# Side-chain choices in a minibinder for a Lentzea DUF6968 protein

A tyrosine on a strand of the target stands between two different surfaces: a loop-rich, acidic region and a helix with a largely nonpolar face. The target is a DUF6968 domain-containing protein from Lentzea, and the binder is a 94-residue minibinder. All structures and binding effects described here are predicted by computation, and none is measured.

Target sequence: MDLGVVVAERQIEGKAPDGSSFEVVIRFGAPRPDPLSDNGDWECPHQIGDDEVAAAYGVDSLQALLLSVYAVRIKLAESGATLDWLGMPELGLTVAPALS

Starting binder: SIKLTDQQLALFGLQSFMFIAEEGYKVNLKEEAGRKYIYSLFEKGLEQIIDYAKTPQAAKRQIFLLHRDVQSNLGLEDDKDFSAVYERLLARLN

Backbone model:
């Protein structure tokens, strides 16, 4: 999957469970029409470091974008690494795609 | 039974995705037991979308989205057993 035009990125610092330090850049591609959708749905690609490009999907470009940020947040939270941004444990990725 | 508006159904589908994705990262998807757990959550989510939808078209849209989001988030694009769950539930709508 192609990341496309990068519209947002953030460098995050981390320590692996073994204590080694690393940096990872998260990137978001521009939301775009999903080529497999017959309903006008959208995809928003993202990439964490050198991982394979993935996407989130939604009914419009904003939903796809918010879900893509959410997906990156949960992937990072479940990585087992201690992560920070600018020395803070809050990575600034808290979104609420399912607010009612 | 209760039928949801298209907006409420989309919200339900999105909440189903968030739950399945979070559970998917807690289990070992390299193991059959972990994958089967995720398949069961996915099937339940699809069945609930179908049951709550006012029209087959609304159901088809939301099960398509749930399938796409879960497979992309959990790396299941090449998992034939996962996709077979979707195809089986989609067939109920045709």
């Amino acid at each position: 999957m192609d990341l496309g035009v990068v519209v947002a990125e953030r460098q995050i610092e981390g320590k692996a469970p073994d204590g080694s330090s690393f940096e990872v850049v998260i990137r978001f591609g521009a939301p775009r029409p999903d080529p497999l959708s017959d309903n006008g749905d959208w995809e928003c690609p993202h990439q964490i470091g050198d991982d394979e490009v993935a996407a989130a999907y939604g009914v419009d470009s904003l939903q796809a974008l918010l879900l893509s940020v959410y997906a990156v947040r949960i992937k990072l939270a479940e990585s087992g690494a201690t992560l920070d941004w600018l020395g803070m444990p809050e990575l600034g990725l808290t979104v609420a795609p399912a607010l009612s | 039974s209760i039928k949801l508006t298209d907006q409420q159904l989309a919200l339900f589908g999105l909440q189903s995705f968030m739950f399945i994705a979070e559970e998917g990262y807690k289990v070992n998807l390299k193991e059959e037991a972990g994958r089967k757990y995720i398949y069961s959550l996915f099937e339940k989510g699809l069945e609930q979308i179908i049951d709550y939808a006012k029209t087959p078209q609304a159901a088809k849209r939301q099960i398509f989205l749930l399938h796409r989001d879960v497979q992309s988030n959990l790396g299941l694009e090449d998992d034939k057993d996962f996709s077979a769950v979707y195809e089986r539930l989609l067939a109920r709508l045709n």

The binder's first helix lies against target Leu67 and Tyr70, while its third helix covers the strand tyrosine, Tyr57, and the neighboring loops. Each variant is made from the incumbent, the best design so far, and compared with it.

## 1. Arginine 68 to leucine

Replacing binder arginine 68 with leucine scores below the starting design. From the third helix, Arg68 forms salt bridges with target Asp34 and Glu43 and rests against Leu36 and Tyr57. With leucine, the model cannot place the binder reliably, plausibly because nothing here now complements those acids.

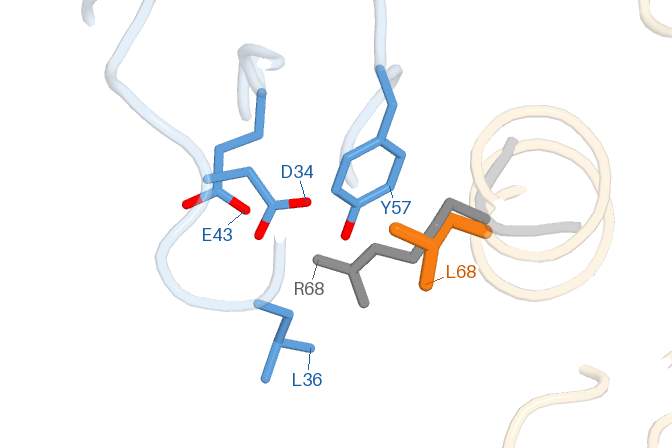
Arginine 68 (gray) to leucine (orange), with target Asp34, Leu36, Glu43 and Tyr57 in blue. Here and below, any dashes link polar atoms that lie close in one sampled model; some don't hold up in repeat predictions, and the text doesn't count them.

## 2. Phenylalanine 17 to valine

Changing binder phenylalanine 17 to valine scores about level, and the incumbent stays. The first-helix ring lies against target Leu67 and Tyr70, whereas valine only grazes Leu67. Other contacts shift: binder Glu22 gains a salt bridge to target Arg73, while binder Arg68 loses its bridge to target Glu43. Gains and losses may cancel.

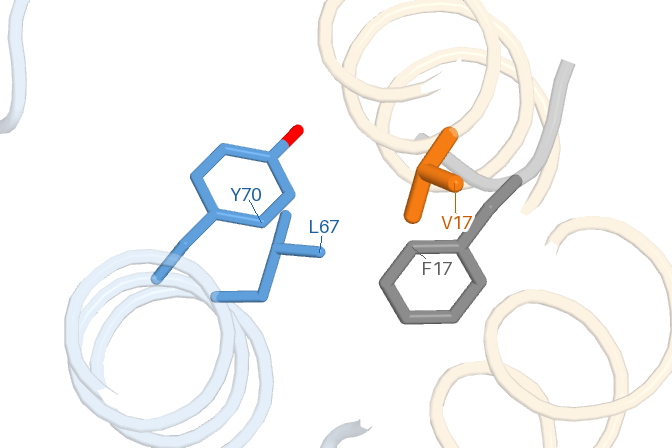
Phenylalanine 17 to valine, beside target Leu67 and Tyr70.

## 3. Aspartate 69 to isoleucine, asparagine 73 to aspartate

Together, binder aspartate 69 to isoleucine and asparagine 73 to aspartate are disfavored by the calculation. In the incumbent's third helix, Asp69 hydrogen-bonds to the backbone of target Tyr57, and Asn73 brushes target Ala71 and Lys75. The variant has no dependable bound arrangement. Isoleucine's side chain cannot hydrogen-bond, but either replacement could be responsible.

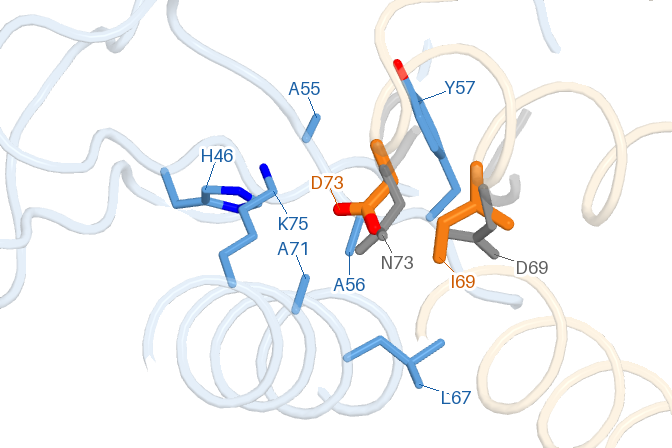
Aspartate 69 to isoleucine and asparagine 73 to aspartate, near target Tyr57, Ala71 and Lys75.

## 4. Aspartate 69 to asparagine

Binder aspartate 69 to asparagine comes out ahead in the prediction and is carried forward. Asn69 keeps both the packing against target Tyr57 and the hydrogen bond to its backbone, while binder Met18 gains contact with target Pro97. A reasonable inference is that a neutral amide preserves the bond while shedding a charge unsuited to this acidic target.

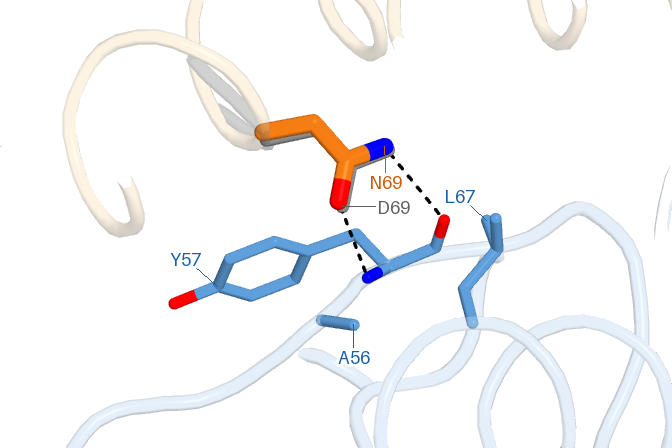
Aspartate 69 to asparagine, with target Ala56, Tyr57 and Leu67.

## 5. Arginine 61 to leucine

With binder arginine 61 changed to leucine, the design scores far below the incumbent. Arg61, in the third helix, reaches into the target's loops, pairing with Asp41, hydrogen-bonding to the Asn39 backbone and lying against Asn39 and Val59. Leucine retains only packing against Asn39, which suggests that the polar interactions matter.

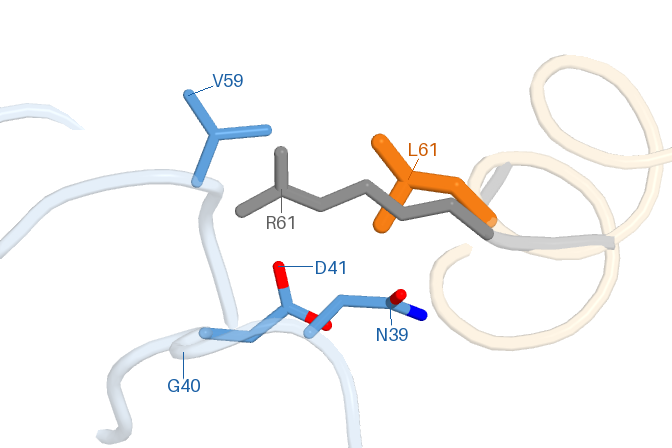
Arginine 61 to leucine, facing target Asn39, Asp41 and Val59.

## 6. Leucine 65 to glutamate

Binder leucine 65 to glutamate makes the design much less likely to bind, by the model. Leu65, one helical turn from Arg61, nestles against target Asp41, Tyr57 and Gly58. The variant's position on the target is uncertain. Glutamate would probably bury a negative charge beside Asp41, paying for both lost water and repulsion.

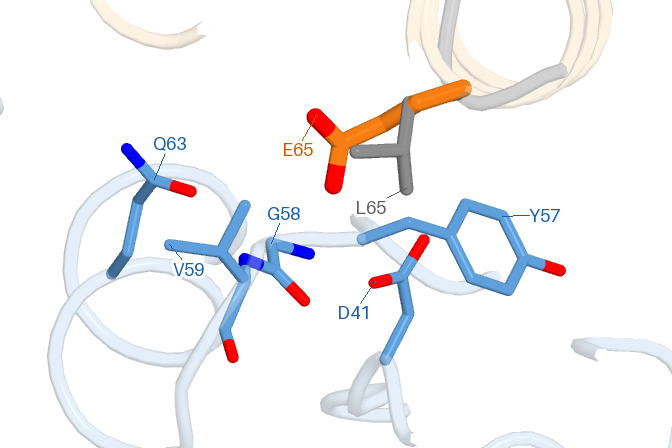
Leucine 65 to glutamate, near target Asp41, Tyr57 and Gly58.

## 7. Arginine 61 to valine

The variant taking binder arginine 61 to valine is inferior by the score. Valine touches target Asn39 but supplies neither the hydrogen bond to its backbone nor the salt bridge with Asp41. The contacts do not explain why the penalty is milder than leucine's.

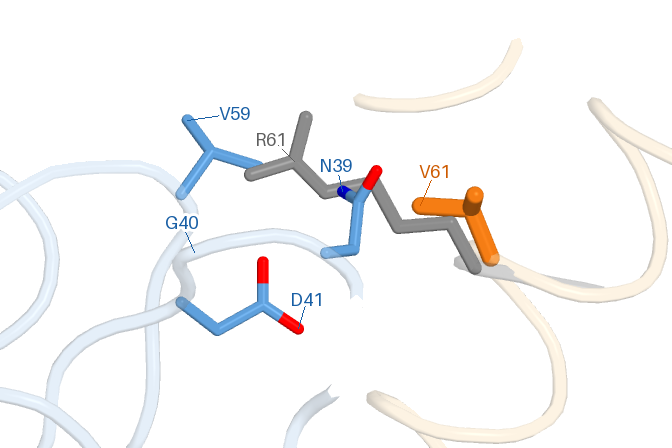
Arginine 61 to valine, with target Asn39, Asp41 and Val59.

## 8. Arginine 61 to phenylalanine

Binder arginine 61 to phenylalanine comes out far behind in the prediction. The ring reaches target Asn39, Asp41 and Val59, the same neighbors as arginine, but makes no hydrogen bond or salt bridge. Filling the space is apparently no substitute for matching the loop's chemistry.

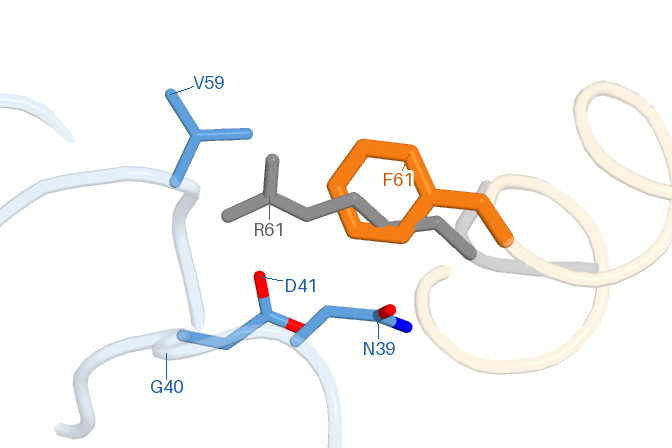
Arginine 61 to phenylalanine, beside target Asn39, Asp41 and Val59.

## 9. Arginine 61 to asparagine, asparagine 69 to tyrosine

Combining binder arginine 61 to asparagine with asparagine 69 to tyrosine is strongly disfavored by the calculation. No trustworthy complex emerges. The first replacement removes the charge that pairs with target Asp41, and the second puts a bulky ring where an amide bonds to the backbone of target Tyr57. Their shares of the loss cannot be separated.

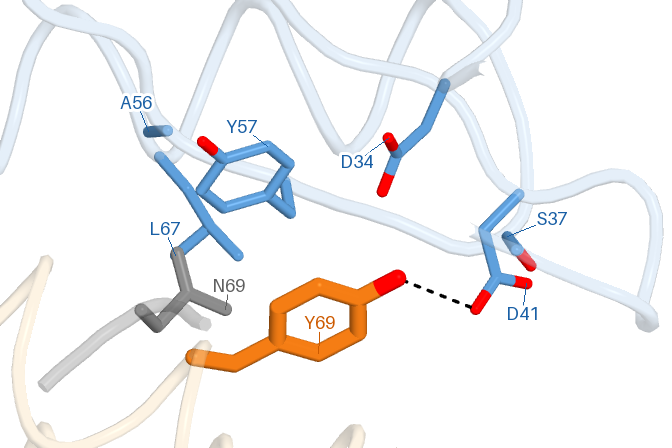
Asparagine 69 to tyrosine, near target Ala56, Tyr57 and Leu67.

## 10. Leucine 14 to glutamine, tyrosine 25 to threonine

Combining binder leucine 14 to glutamine with tyrosine 25 to threonine scores far above the incumbent, and both first-helix replacements are kept. Leu14 contacts target Leu67, Pro97 and Ala98; glutamine retains Leu67 and adds a hydrogen bond to target Gln63. Tyr25 spreads across target Ile74, Lys75 and Glu78, whereas threonine meets only Glu78.

Elsewhere, the backbone of binder Ala10 also bonds to target Gln63, and binder Glu22 loses its hydrogen bond to target Tyr70. The gain may reflect polar pairing around Gln63, reduced bulk at position 25, or both.

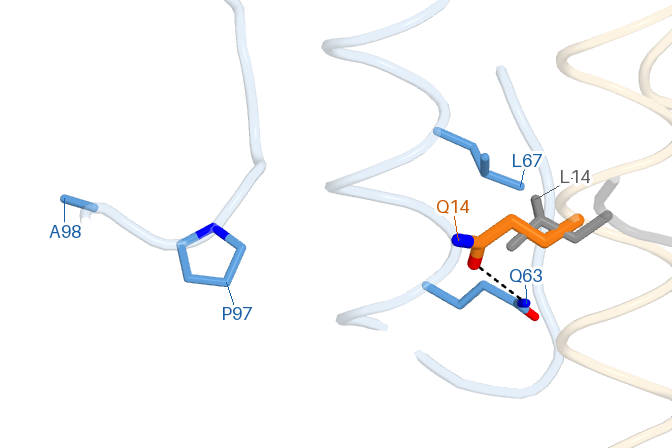
Leucine 14 to glutamine, among target Gln63, Leu67, Pro97 and Ala98.

## 11. Methionine 18 to phenylalanine

Exchanging binder methionine 18 for phenylalanine leaves the design less likely to bind, by the model. Both residues sit against target Leu67 and Tyr70 and hydrogen-bond to Tyr70 through their own backbone. The contacts therefore offer no explanation, though flexible methionine may fit more easily than a rigid ring.

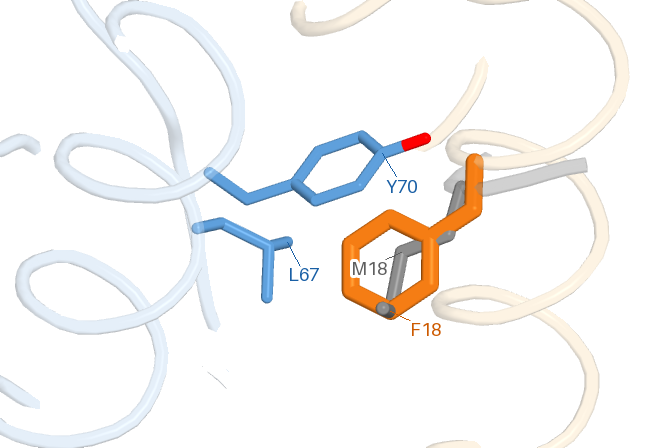
Methionine 18 to phenylalanine, with target Leu67 and Tyr70.

## 12. Asparagine 73 to glutamine

Binder asparagine 73 to glutamine roughly ties in the prediction and is not kept. In the incumbent, Asn73 hydrogen-bonds to target Lys75 and the Ala55 backbone. The longer glutamine bonds to the backbone of target Ala71 instead, seemingly an even trade.

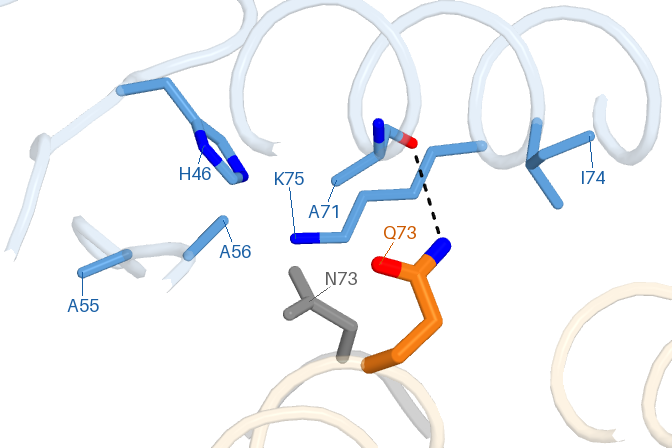
Asparagine 73 to glutamine, near target Ala55, Ala71 and Lys75.

## 13. Threonine 25 to asparagine, serine 72 to tyrosine

Binder threonine 25 to asparagine, paired with serine 72 to tyrosine, is far inferior by the score. Asn25 keeps contact with target Glu78 and adds a hydrogen bond to the Ile74 backbone. In the third helix, Tyr72 leans on target Tyr57 but gives up serine's bond to the backbone of target Ala55. That loss, or the ring's bulk, may outweigh the new contacts, although neither replacement is tested alone.

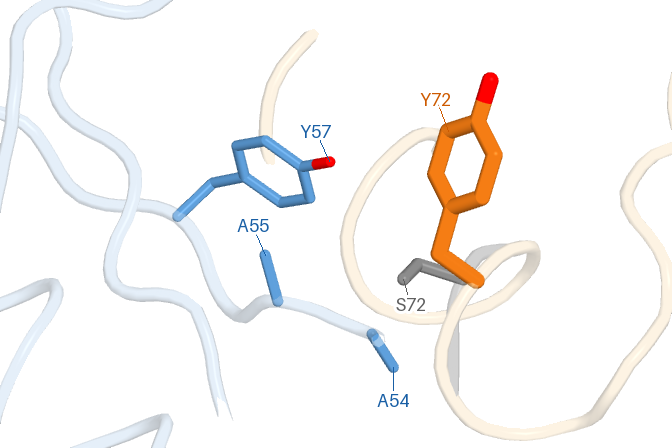
Serine 72 to tyrosine, beside target Ala54, Ala55 and Tyr57.

## 14. Glycine 24 to asparagine

Changing binder glycine 24 to asparagine leaves the score essentially unchanged, so glycine stays. Either residue at this first-helix position only skims target Glu78, so the added amide seems to find little to do.

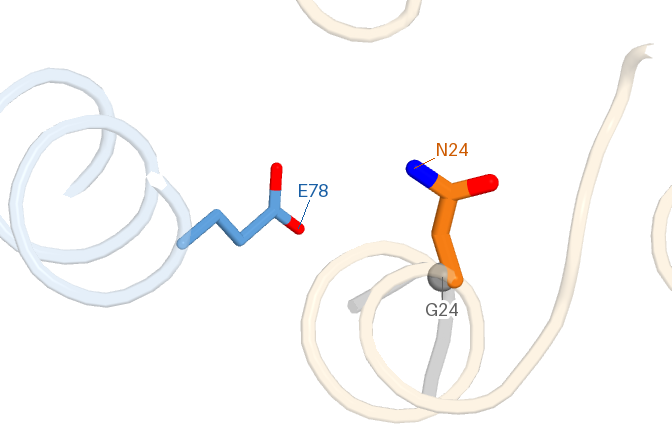
Glycine 24 to asparagine, with target Glu78.

## 15. Glutamine 62 to valine

Binder glutamine 62 to valine comes out behind in the prediction. Gln62 makes only marginal contact with target Val59, and valine has no consistent partner. So small a contact change hardly explains the result; the beta-branched valine may simply suit the third helix less well.

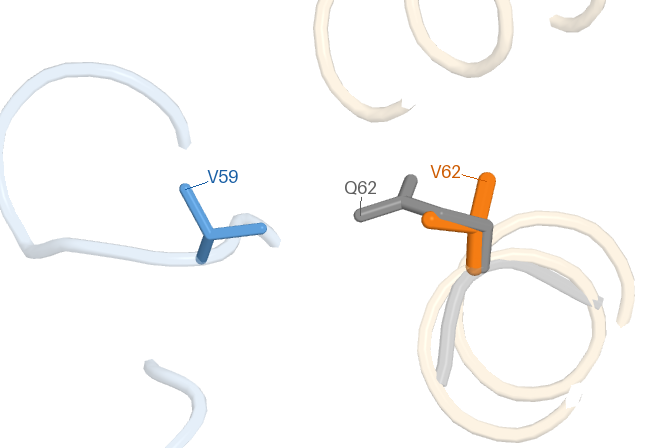
Glutamine 62 to valine, near target Val59.

## 16. Alanine 21 to leucine

The variant with binder alanine 21 changed to leucine is favored by the calculation and becomes the incumbent. From the first helix, alanine scarcely reaches target Tyr70 and Ile74, while leucine settles against both and against Ala71. Binder Glu22 also regains its hydrogen bond to target Tyr70, though binder Ala10 loses its bond to target Gln63. The larger side chain probably fills a nonpolar gap between the helices.

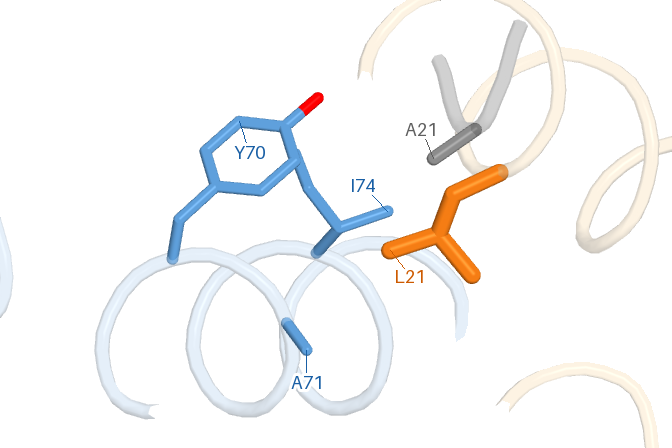
Alanine 21 to leucine, facing target Tyr70, Ala71 and Ile74.

## 17. Glutamine 14 to glutamate

Binder glutamine 14 to glutamate scores about even with the incumbent, which keeps glutamine. Glutamate preserves the hydrogen bond to target Gln63 and the contact with Leu67, and also touches target Leu99. The position appears to tolerate a negative charge when length and hydrogen bonding are retained.

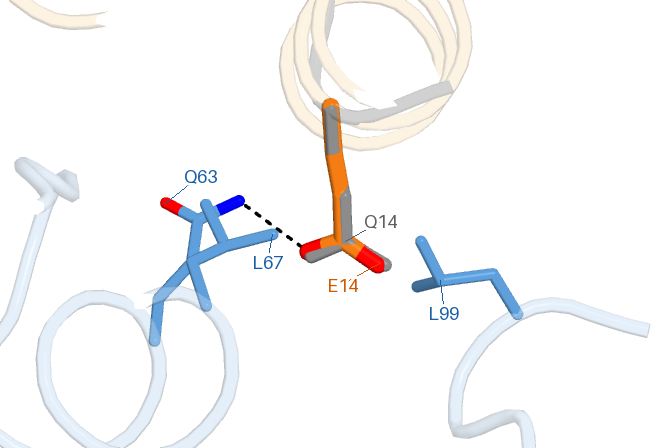
Glutamine 14 to glutamate, with target Gln63, Leu67 and Leu99.

## 18. Arginine 61 to valine

Made in the present incumbent, binder arginine 61 to valine again scores below its parent. Valine keeps only contact with target Asn39, losing the salt bridge to Asp41 and the hydrogen bonds to the Asn39 and Val59 backbones. The changes in the first helix evidently do not make this arginine dispensable.

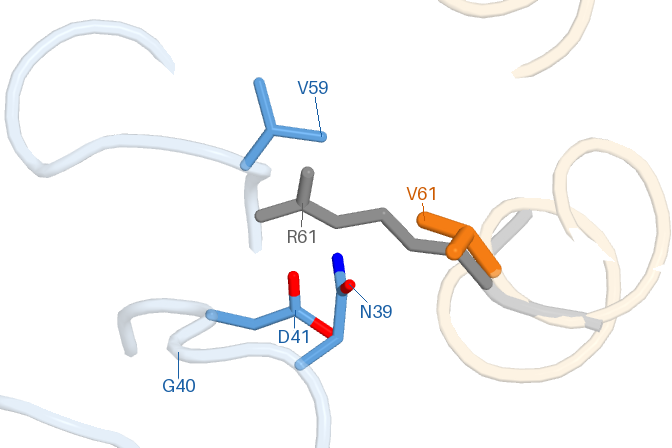
Arginine 61 to valine, beside target Asn39, Gly40, Asp41 and Val59.

## The best design overall

Variant 16 is the best of the series, scoring far above the start with a confidently predicted interface. It carries leucine 14 to glutamine, alanine 21 to leucine, tyrosine 25 to threonine and aspartate 69 to asparagine.

Final binder: SIKLTDQQLALFGQQSFMFILEEGTKVNLKEEAGRKYIYSLFEKGLEQIIDYAKTPQAAKRQIFLLHRNVQSNLGLEDDKDFSAVYERLLARLN

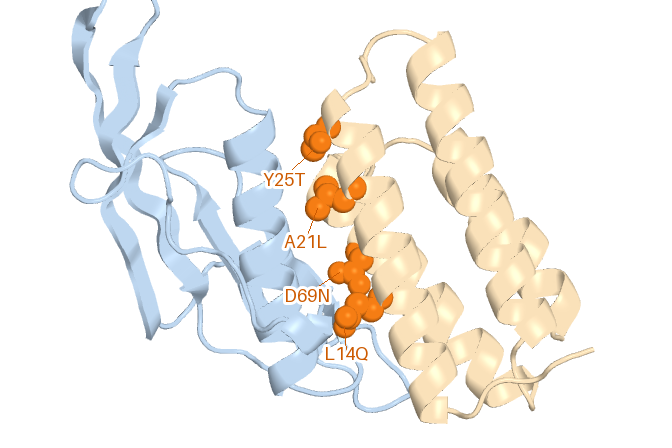
The final complex, with the target pale blue, the binder pale orange and side chains that differ from the start as orange spheres.

## What this target wants from a binder

Along the binder's third helix, the predictions favor arginines opposite the target's acids: Arg61 facing Asp41, and Arg68 facing Asp34 and Glu43. Between them, nonpolar Leu65 covers target Tyr57 and Gly58. Compact, neutral hydrogen-bonding side chains, as in binder Asn69 and Ser72, appear to suit the target strand's backbone, and position 73 accepts either asparagine or glutamine.

Along the first helix, the predictions favor methionine at 18 and leucine at 21 against the surface formed by target Leu67, Tyr70 and Ile74. They also favor glutamine or glutamate at 14, bonding to target Gln63, in combination with threonine at 25. Binder positions 17 and 24 tolerate the replacements tried.

By the model, the changes to avoid are nonpolar replacements for either arginine, glutamate at 65, phenylalanine at 18 and valine at 62. Isoleucine or tyrosine at 69 and tyrosine at 72 are also suspect, although each appears only alongside another replacement.